Substitutions in a nanobody designed against a histidine triad protein

The target is a histidine triad (HIT) protein from Gammaproteobacteria, possibly a single domain of a longer chain. The site consists of helical segments and neighbouring loops, with a mixture of aromatic, polar and charged side chains.

Target sequence: MKIDDRLLADCHHLGTLERATVLLHRHAAVGWLILVPDTDAQDWHELDDAECQRVNEQIRALCGWAADWFDADKMNVATLGNQVAQMHIHIIARQKTDACWPGPVWGQLPEHDIGYDATSVSGLRSALARDLRLVTEHDA

The binder is a nanobody (VHH) of 116 residues, with this starting sequence: QLQLVESGGGLVQAGGSLRLSCTASGSYSNMGWFRQGPGKEREFVAVISRSGRRTYYVDSVKGRFTISRDNAKNTLYLQMNSLKSEDTAVYYCAAHPRGSFAGYYWGKGTRVTVSS

The predicted pose of the binder on its target:
Amino acid sequence: MKIDDRLLADCHHLGTLERATVLLHRHAAVGWLILVPDTDAQDWHELDDAECQRVNEQIRALCGWAADWFDADKMNVATLGNQVAQMHIHIIARQKTDACWPGPVWGQLPEHDIGYDATSVSGLRSALARDLRLVTEHDA
Amino acid sequence: QLQLVESGGGLVQAGGSLRLSCTASGSYSNMGWFRQGPGKEREFVAVISRSGRRTYYVDSVKGRFTISRDNAKNTLYLQMNSLKSEDTAVYYCAAHPRGSFAGYYWGKGTRVTVSS
Repeated sequence: MKIDDRLLADCHHLGTLERATVLLHRHAAVGWLILVPDTDAQDWHELDDAECQRVNEQIRALCGWAADWFDADKMNVATLGNQVAQMHIHIIARQKTDACWPGPVWGQLPEHDIGYDATSVSGLRSALARDLRLVTEHDA
Repeated sequence: QLQLVESGGGLVQAGGSLRLSCTASGSYSNMGWFRQGPGKEREFVAVISRSGRRTYYVDSVKGRFTISRDNAKNTLYLQMNSLKSEDTAVYYCAAHPRGSFAGYYWGKGTRVTVSS
């Protein structure tokens, strides 16, 4: 599966689930995962029933994991696609103290990036591999 | 200011046990342990989420080491059992402050030496 270059530019590649890629948005001010299903569908209603069920289960698993890992007060789940048409689902752990609360993260992130260091990305990738069986390029 | 202070290191015979502690000040989410052996890069050992529900370990310590935390005391623990000479290292406490996931804050380390 080829992932749109704009998503790759904005994210760390974490690994894959069954026919889906998991990315970590580079802004570390909020815990922000992106699920990219391996599909030609651009919008949610275009998924067939089996794809829809699989993607829904993956979203729910990532939400539960991210809520605990990022110590979330609330989870936001959204698809937009106005700039990048390839289907991708945002899974965002919100804290009442985060810079965007109570608004959505779009248009409200600080202009300068607060990025992840390599150790934090590696730890998050390894935790997902353990807990959700994410397949990483670092797996032996 | 966020400060992490490790204790509990020392000299121990192979097969023995030690318990490391890390007292933290401030508010933090994930906490963990890393180690740096002689002539080696710092490596991941274990991490625990704030709730304590999610833990994971590097494969070489699974079944021997147990990470835990007491949020009321702002203290992180590492129980190390069945120690091997390969476990000899400086052990560092690491934590993500709440509201920032960019990087770990680090303690100064506590030395563990496992003699054969």

Residues are numbered sequentially along each chain, not by an antibody scheme. The target's helices supply G64, W65, D68, W69, F70, T119, S120, A127, R130 and D131 to the site, and its loops add A28, D71, Q95, G115, Y116 and D117. All structures and binding effects here are computed, not measured. Each variant is made from, and compared with, the best design so far, called the parent sequence.

1. Were the binder to carry Y56->I, how would it fare relative to the parent sequence? It is predicted to be on par. Binder Y56 rests against target S126, A127 and R130. Isoleucine keeps the last two and trades S126 for target W69, while binder S29 gains a hydrogen bond to target D71. An aliphatic side chain appears to serve about as well as the ring here. The parent sequence keeps Y56.

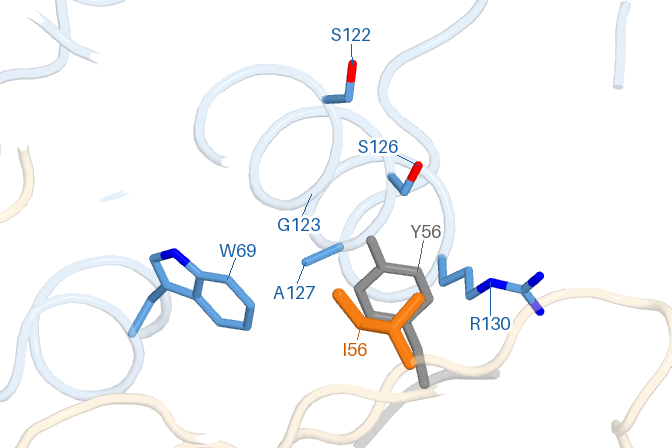
Y56->I is shown with the old side chain in gray, the new one in orange, and target residues including W69, S126, A127 and R130 in blue. Here and below, any dashes link polar atoms that lie close in one sampled model; the discussion ignores those that don't recur across predictions.

2. Is the variant with T55->I and G103->S a stronger binder than the parent sequence? Yes, it is predicted to be stronger. Binder position 55 has no steady target contact before or after. Binder G103 only grazes target D117 and S120, whereas serine packs against D117, and the backbone of binder A102 gains a hydrogen bond to S120. These gains may outweigh the losses: binder R98 gives up its hydrogen bond to the target D71 backbone, and binder F101 leaves target V30 and Y116. This pair alone cannot show which substitution helps. Both are carried forward.

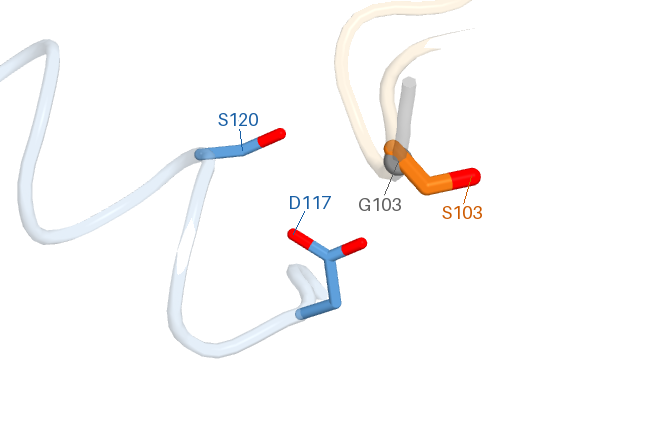
G103->S is shown beside target D117 and S120.

3. How would you characterise the binding outcome of Y104->F? Binding is predicted to be impaired. Binder Y104 lies against target T119, but phenylalanine merely brushes target S120. Binder S103 gains a hydrogen bond to target D117, while the backbone of binder Y57 loses one to target R130. Since only the hydroxyl is removed, it may help seat the ring on this polar stretch of helix. Y104 stays.

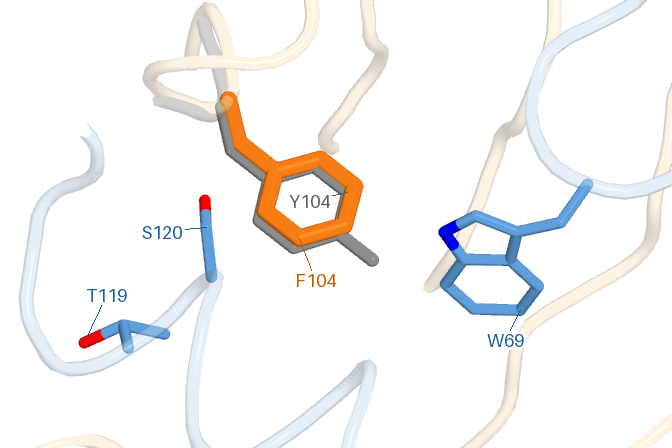
Y104->F is shown with target W69, T119 and S120.

4. Is A102->P with S103->G a gain, a loss or a wash? It is a large predicted loss. Proline keeps the backbone hydrogen bond from binder position 102 to target D117 and adds packing against target I114, but loses the bond to target S120. Glycine gives up serine's packing against D117. Binder R98 regains its bond to the target D71 backbone and binder F101 returns to target Y116, apparently without compensating. Both substitutions alter backbone flexibility, so either could unsettle the loop, and neither is kept.

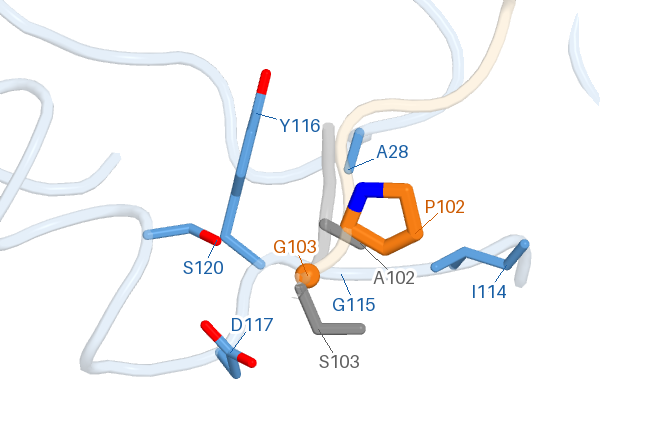
A102->P and S103->G are shown with target residues including I114, D117 and S120.

5. The variant with S29->K and G99->L binds better than the parent sequence: agree or disagree? Disagree; it is predicted to bind far worse. In the parent sequence, binder S29 sits against target D71, and the backbone of binder G99 hydrogen-bonds to target Q95. The variant cannot be placed reliably on the target, so its contacts are unknown. Crowding by either larger side chain is one possible cause. Both substitutions are dropped.

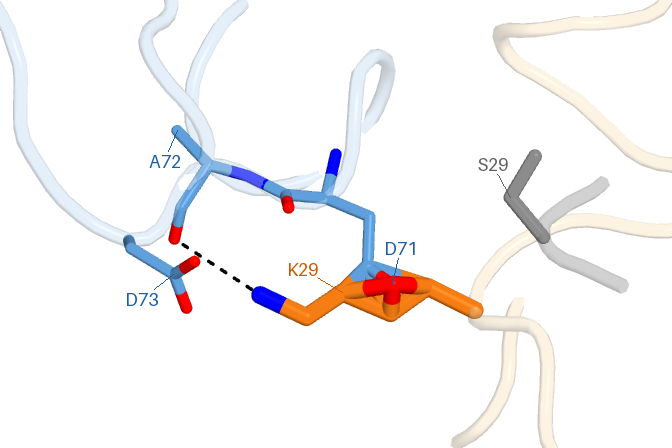
S29->K is shown near target D71, A72 and D73.

6. Were the binder to carry N30->Y and R54->S, how would it fare? It is expected to do far worse than the parent sequence. Binder N30 packs against target W69 and hydrogen-bonds to its backbone. Binder R54 bonds to the target G64 backbone, lies along target W65 and D68, and forms salt bridges with target D68 and D131. No dependable bound structure emerges for the variant. A short, neutral serine is unlikely to replace those bridges, though the tyrosine may also do harm. The parent sequence stands.

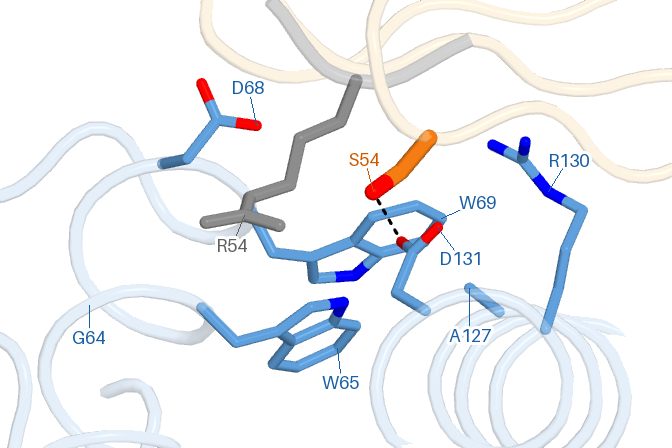
R54->S is shown with target residues including G64, W65, D68 and D131.

7. Do R98->L and F101->M together make a stronger binder? No, the prediction is a weaker one. Binder R98 forms salt bridges with target D71 and D73, while leucine hardly reaches D71, and binder S29 also loses contact with that residue. Methionine at binder position 101 keeps the packing against target F70 and adds target W69. Removing a positive charge beside an acidic loop is a plausible cause, but the two effects are not separated. Neither substitution is retained.

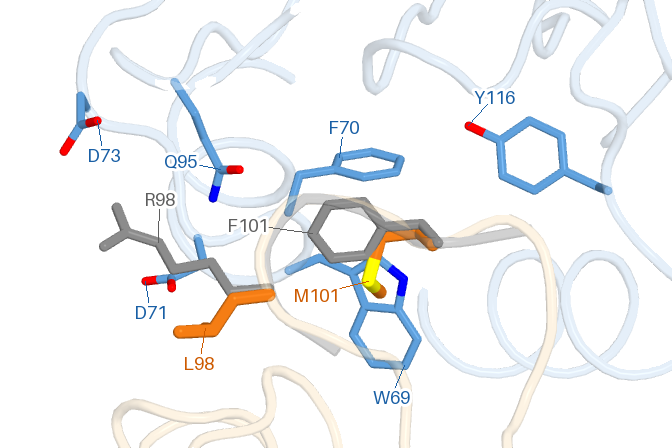
R98->L and F101->M are shown with target residues including W69, F70, D71 and D73.

8. What is the binding outcome of Y28->T with F101->V? Predicted binding is greatly improved. Neither residue at binder position 28 makes steady target contact, and valine packs against target F70 as phenylalanine does. The backbone of binder Y104 gains a hydrogen bond to target D117. Meanwhile, binder S29 and R98 stop packing against target D71, and R98 loses its salt bridge to target D73. Smaller side chains may let the loops settle better, but the contacts explain neither the size of the gain nor which substitution supplies it. Both enter the parent sequence.

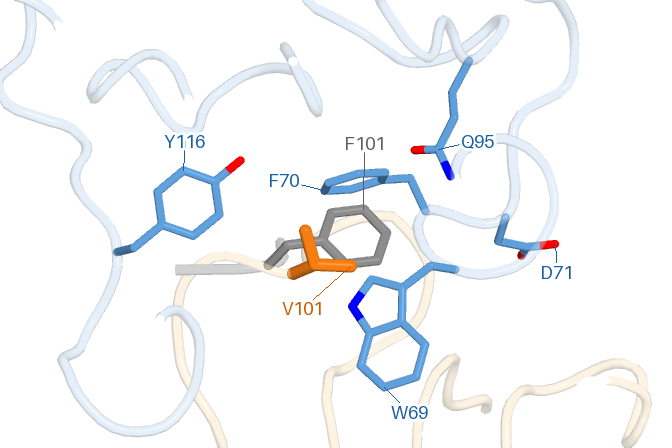
F101->V is shown with target residues including W69, F70 and Y116.

9. A quick check on N30->Q with R54->K: gain, loss or wash? The computed result is a large loss. Glutamine still touches target W69 but lacks asparagine's hydrogen bond to its backbone. Lysine still lies along target W65 and D68, but without the salt bridges to D68 and D131 or the bond to G64. Binder A102 and Y104 lose their backbone bonds to target D117, although binder G99 and V101 gain contacts. Both changes are conservative, which suggests that exact reach and hydrogen-bond geometry matter at one or both positions. Neither is kept.

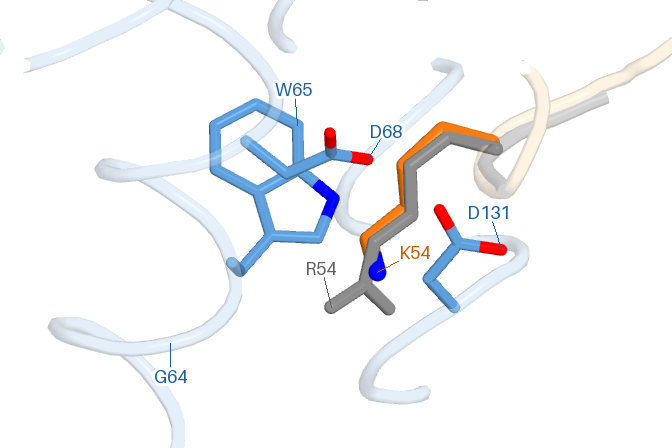
R54->K is shown with target G64, W65, D68 and D131.

10. Combining V47->Y and H96->F gives a better binder: agree or disagree? Disagree; modelled binding is far worse. Binder V47 rests on target W69, and binder H96 hydrogen-bonds to target S120. The variant's placement is too uncertain to read contacts from. Tyrosine needs more room than valine, and a phenylalanine side chain cannot make histidine's hydrogen bond, so either might contribute. The parent sequence is unchanged.

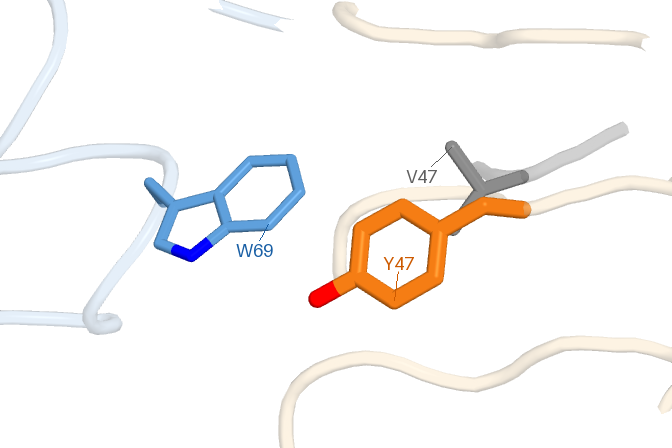
V47->Y from the double variant is shown beside target W69.

11. Were the binder to carry V47->Y alone, how would it fare? It is predicted to fare far worse than the parent sequence. Tyrosine still packs against target W69, but binder Y56 loses a hydrogen bond to target W65. The bulky ring may disturb a fit that suits valine, although the contact changes are modest for so large a drop. This substitution is damaging by itself and is discarded, leaving the effect of H96->F unknown.

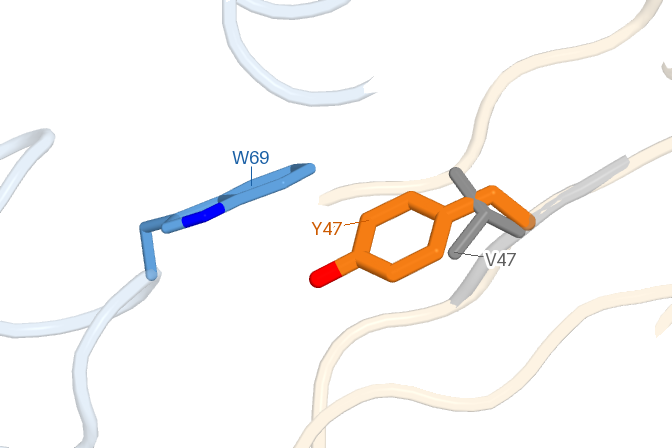
V47->Y alone is shown beside target W69.

12. Is the variant with R98->N and G99->N a stronger binder? No, it is expected to be much weaker. Binder position 98 exchanges its salt bridge with target D71 for a backbone hydrogen bond to target Q95, and position 99 only skims Q95 either way. Binder R50 picks up a salt bridge to D71, apparently without making up the difference. The cost could lie in the lost charge, the lost flexibility of glycine, or both. R98 and G99 remain.

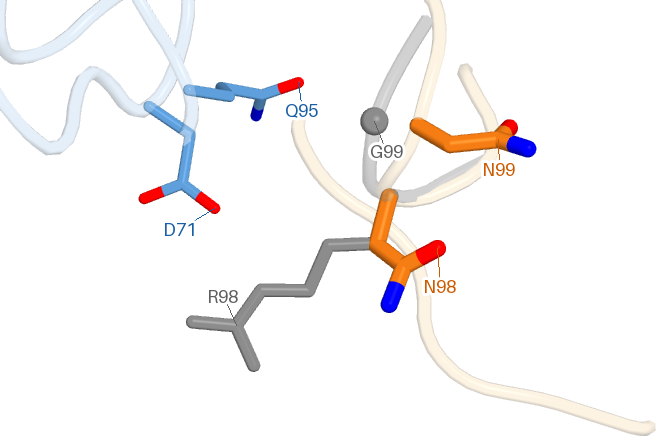
R98->N and G99->N are shown with target D71 and Q95.

13. How would you describe the effect of S51->L with S103->G? Predicted binding is severely impaired. In the parent sequence, binder S51 hydrogen-bonds to target D68 and binder S103 packs against target D117. The variant yields no trustworthy arrangement on the target. Leucine has no hydroxyl to offer and glycine has no side chain to pack, so two parts of the interface may weaken at once. Neither substitution is carried forward.

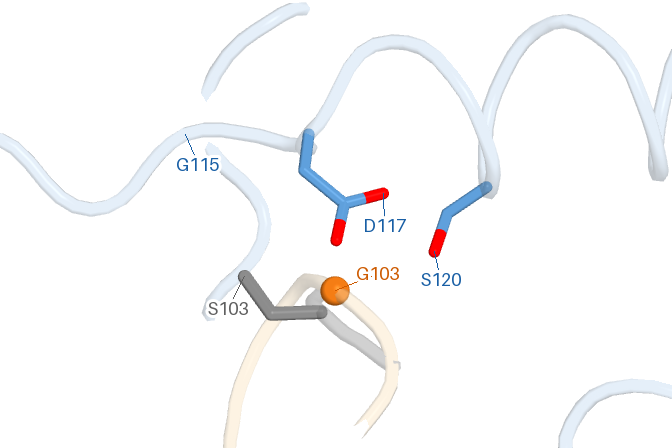
S103->G is shown with target G115, D117 and S120, with the variant laid onto the pose of the parent sequence.

14. Is R98->K a gain, a loss or a wash? It is a predicted wash. Lysine forms a salt bridge with target D71 just as arginine does. Together with the poorer variants carrying leucine or asparagine here, this suggests that positive charge matters more than the group that carries it. The parent sequence keeps R98.

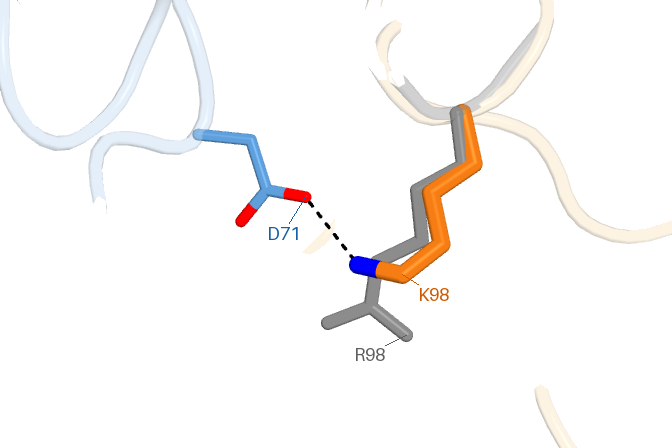
R98->K is shown beside target D71.

15. The variant with R98->K and S103->G binds better than the parent sequence: agree or disagree? Disagree; it is predicted to bind worse. Lysine preserves the salt bridge to target D71, but glycine replaces serine's packing against target D117 with only glancing contact at D117 and S120. Because R98->K alone makes little difference, the loss points to S103->G. Serine probably helps by filling space or by restraining the loop. The parent sequence stands.

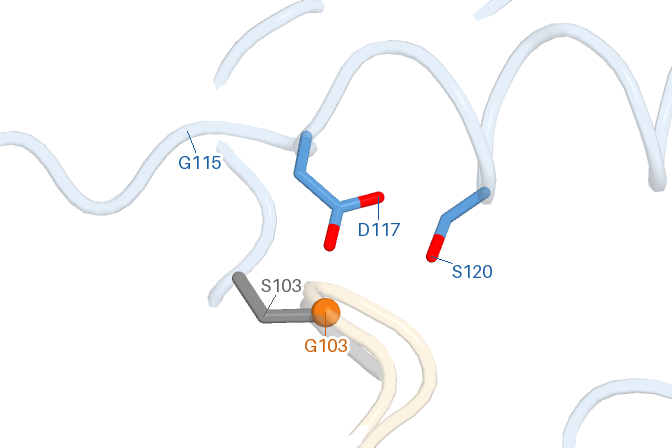
S103->G is shown with target G115, D117 and S120.

16. Were the binder to carry N30->F, how would it compare with the parent sequence? It is expected to be far worse. Binder N30 both packs against target W69 and bonds to its backbone, whereas the variant has no reliable modelled position. Phenylalanine is larger and cannot supply that side-chain hydrogen bond. A need for a short polar residue would also fit the variants with tyrosine or glutamine here, though each of those carries a second substitution. N30 is retained.

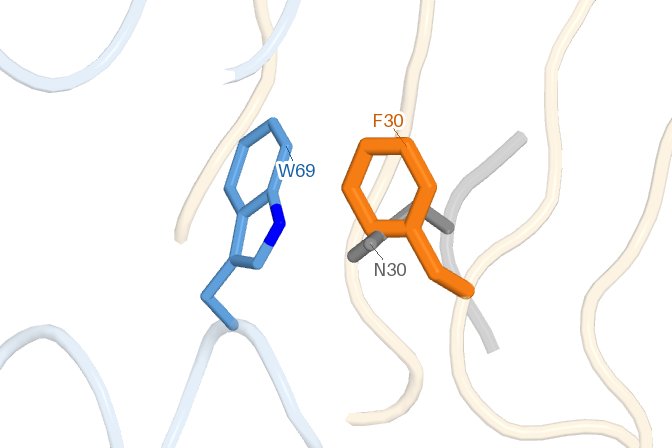
N30->F is shown beside target W69.

17. Is the S49->D variant a stronger binder than the parent sequence? No, it is predicted to be far weaker. Binder S49 hydrogen-bonds to target D68, and aspartate instead puts a negative charge next to that carboxylate. Binder S51 also loses its hydrogen bond to D68. Repulsion between the two acids probably disrupts this cluster of bonds. The substitution is dropped.

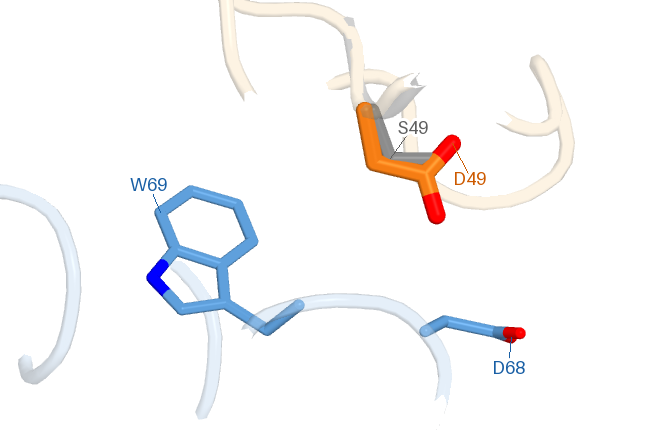
S49->D is shown with target D68 and W69.

18. How would you characterise the binding outcome of S49->T? Predicted binding is improved. Threonine keeps serine's hydrogen bond to target D68 and adds packing against target D68 and W69, although binder R53 loses a salt bridge to D68. The extra methyl group seems to fill a small space while leaving the hydroxyl available, a donor that aspartate lacks. The substitution is carried forward.

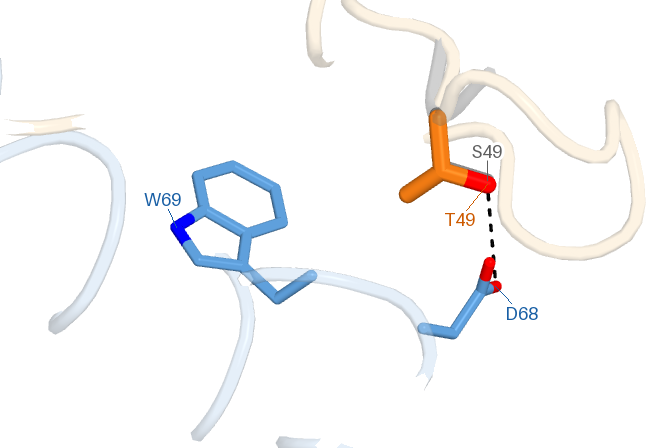
S49->T is shown with target D68 and W69.

The best design overall carries Y28->T, S49->T, T55->I, F101->V and G103->S. It is predicted to bind far better than the starting design, and its interface is modelled with confidence.

Final sequence: QLQLVESGGGLVQAGGSLRLSCTASGSTSNMGWFRQGPGKEREFVAVITRSGRRIYYVDSVKGRFTISRDNAKNTLYLQMNSLKSEDTAVYYCAAHPRGSVASYYWGKGTRVTVSS

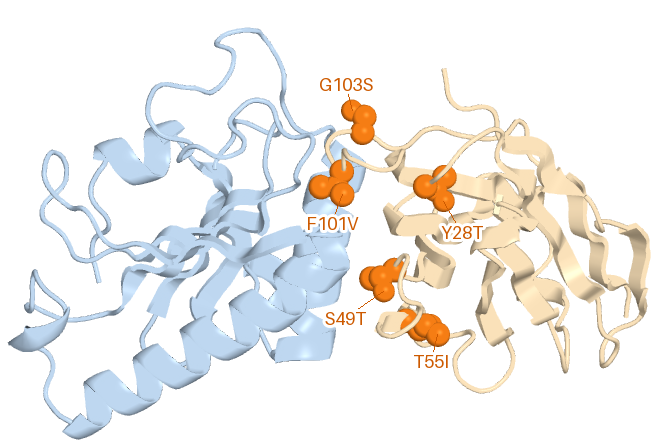
The final complex is shown with the target in pale blue, the binder in pale orange, and the side chains that differ from the start as orange spheres.

Around target D68 and W69, the predictions favor hydrogen-bond donors and closely fitted side chains. Binder T49 and S51 offer hydroxyls to D68, with threonine preferred to serine at 49, and binder R54 bridges target D68 and D131. Against W69, the preference is for a short amide at binder position 30 and a compact valine at 47. Binder position 56 accepts either tyrosine or isoleucine in the starting design.

Elsewhere, the predictions favor arginine or lysine at binder position 98, facing target D71, and valine at 101 against target F70, though the valine is only tested together with Y28->T. Target D117, T119 and S120 are met by backbone bonds from binder A102 and Y104, a hydrogen bond from binder H96, and packing from binder F34, S103, Y104 and W106. The changes to avoid, by these predictions, are an acid at binder position 49, aromatic bulk at 30 or 47, glycine at 103 and loss of the hydroxyl at 104. Paired substitutions give a less certain warning against replacing binder S51, R54 or G99, or removing the positive charge at 98.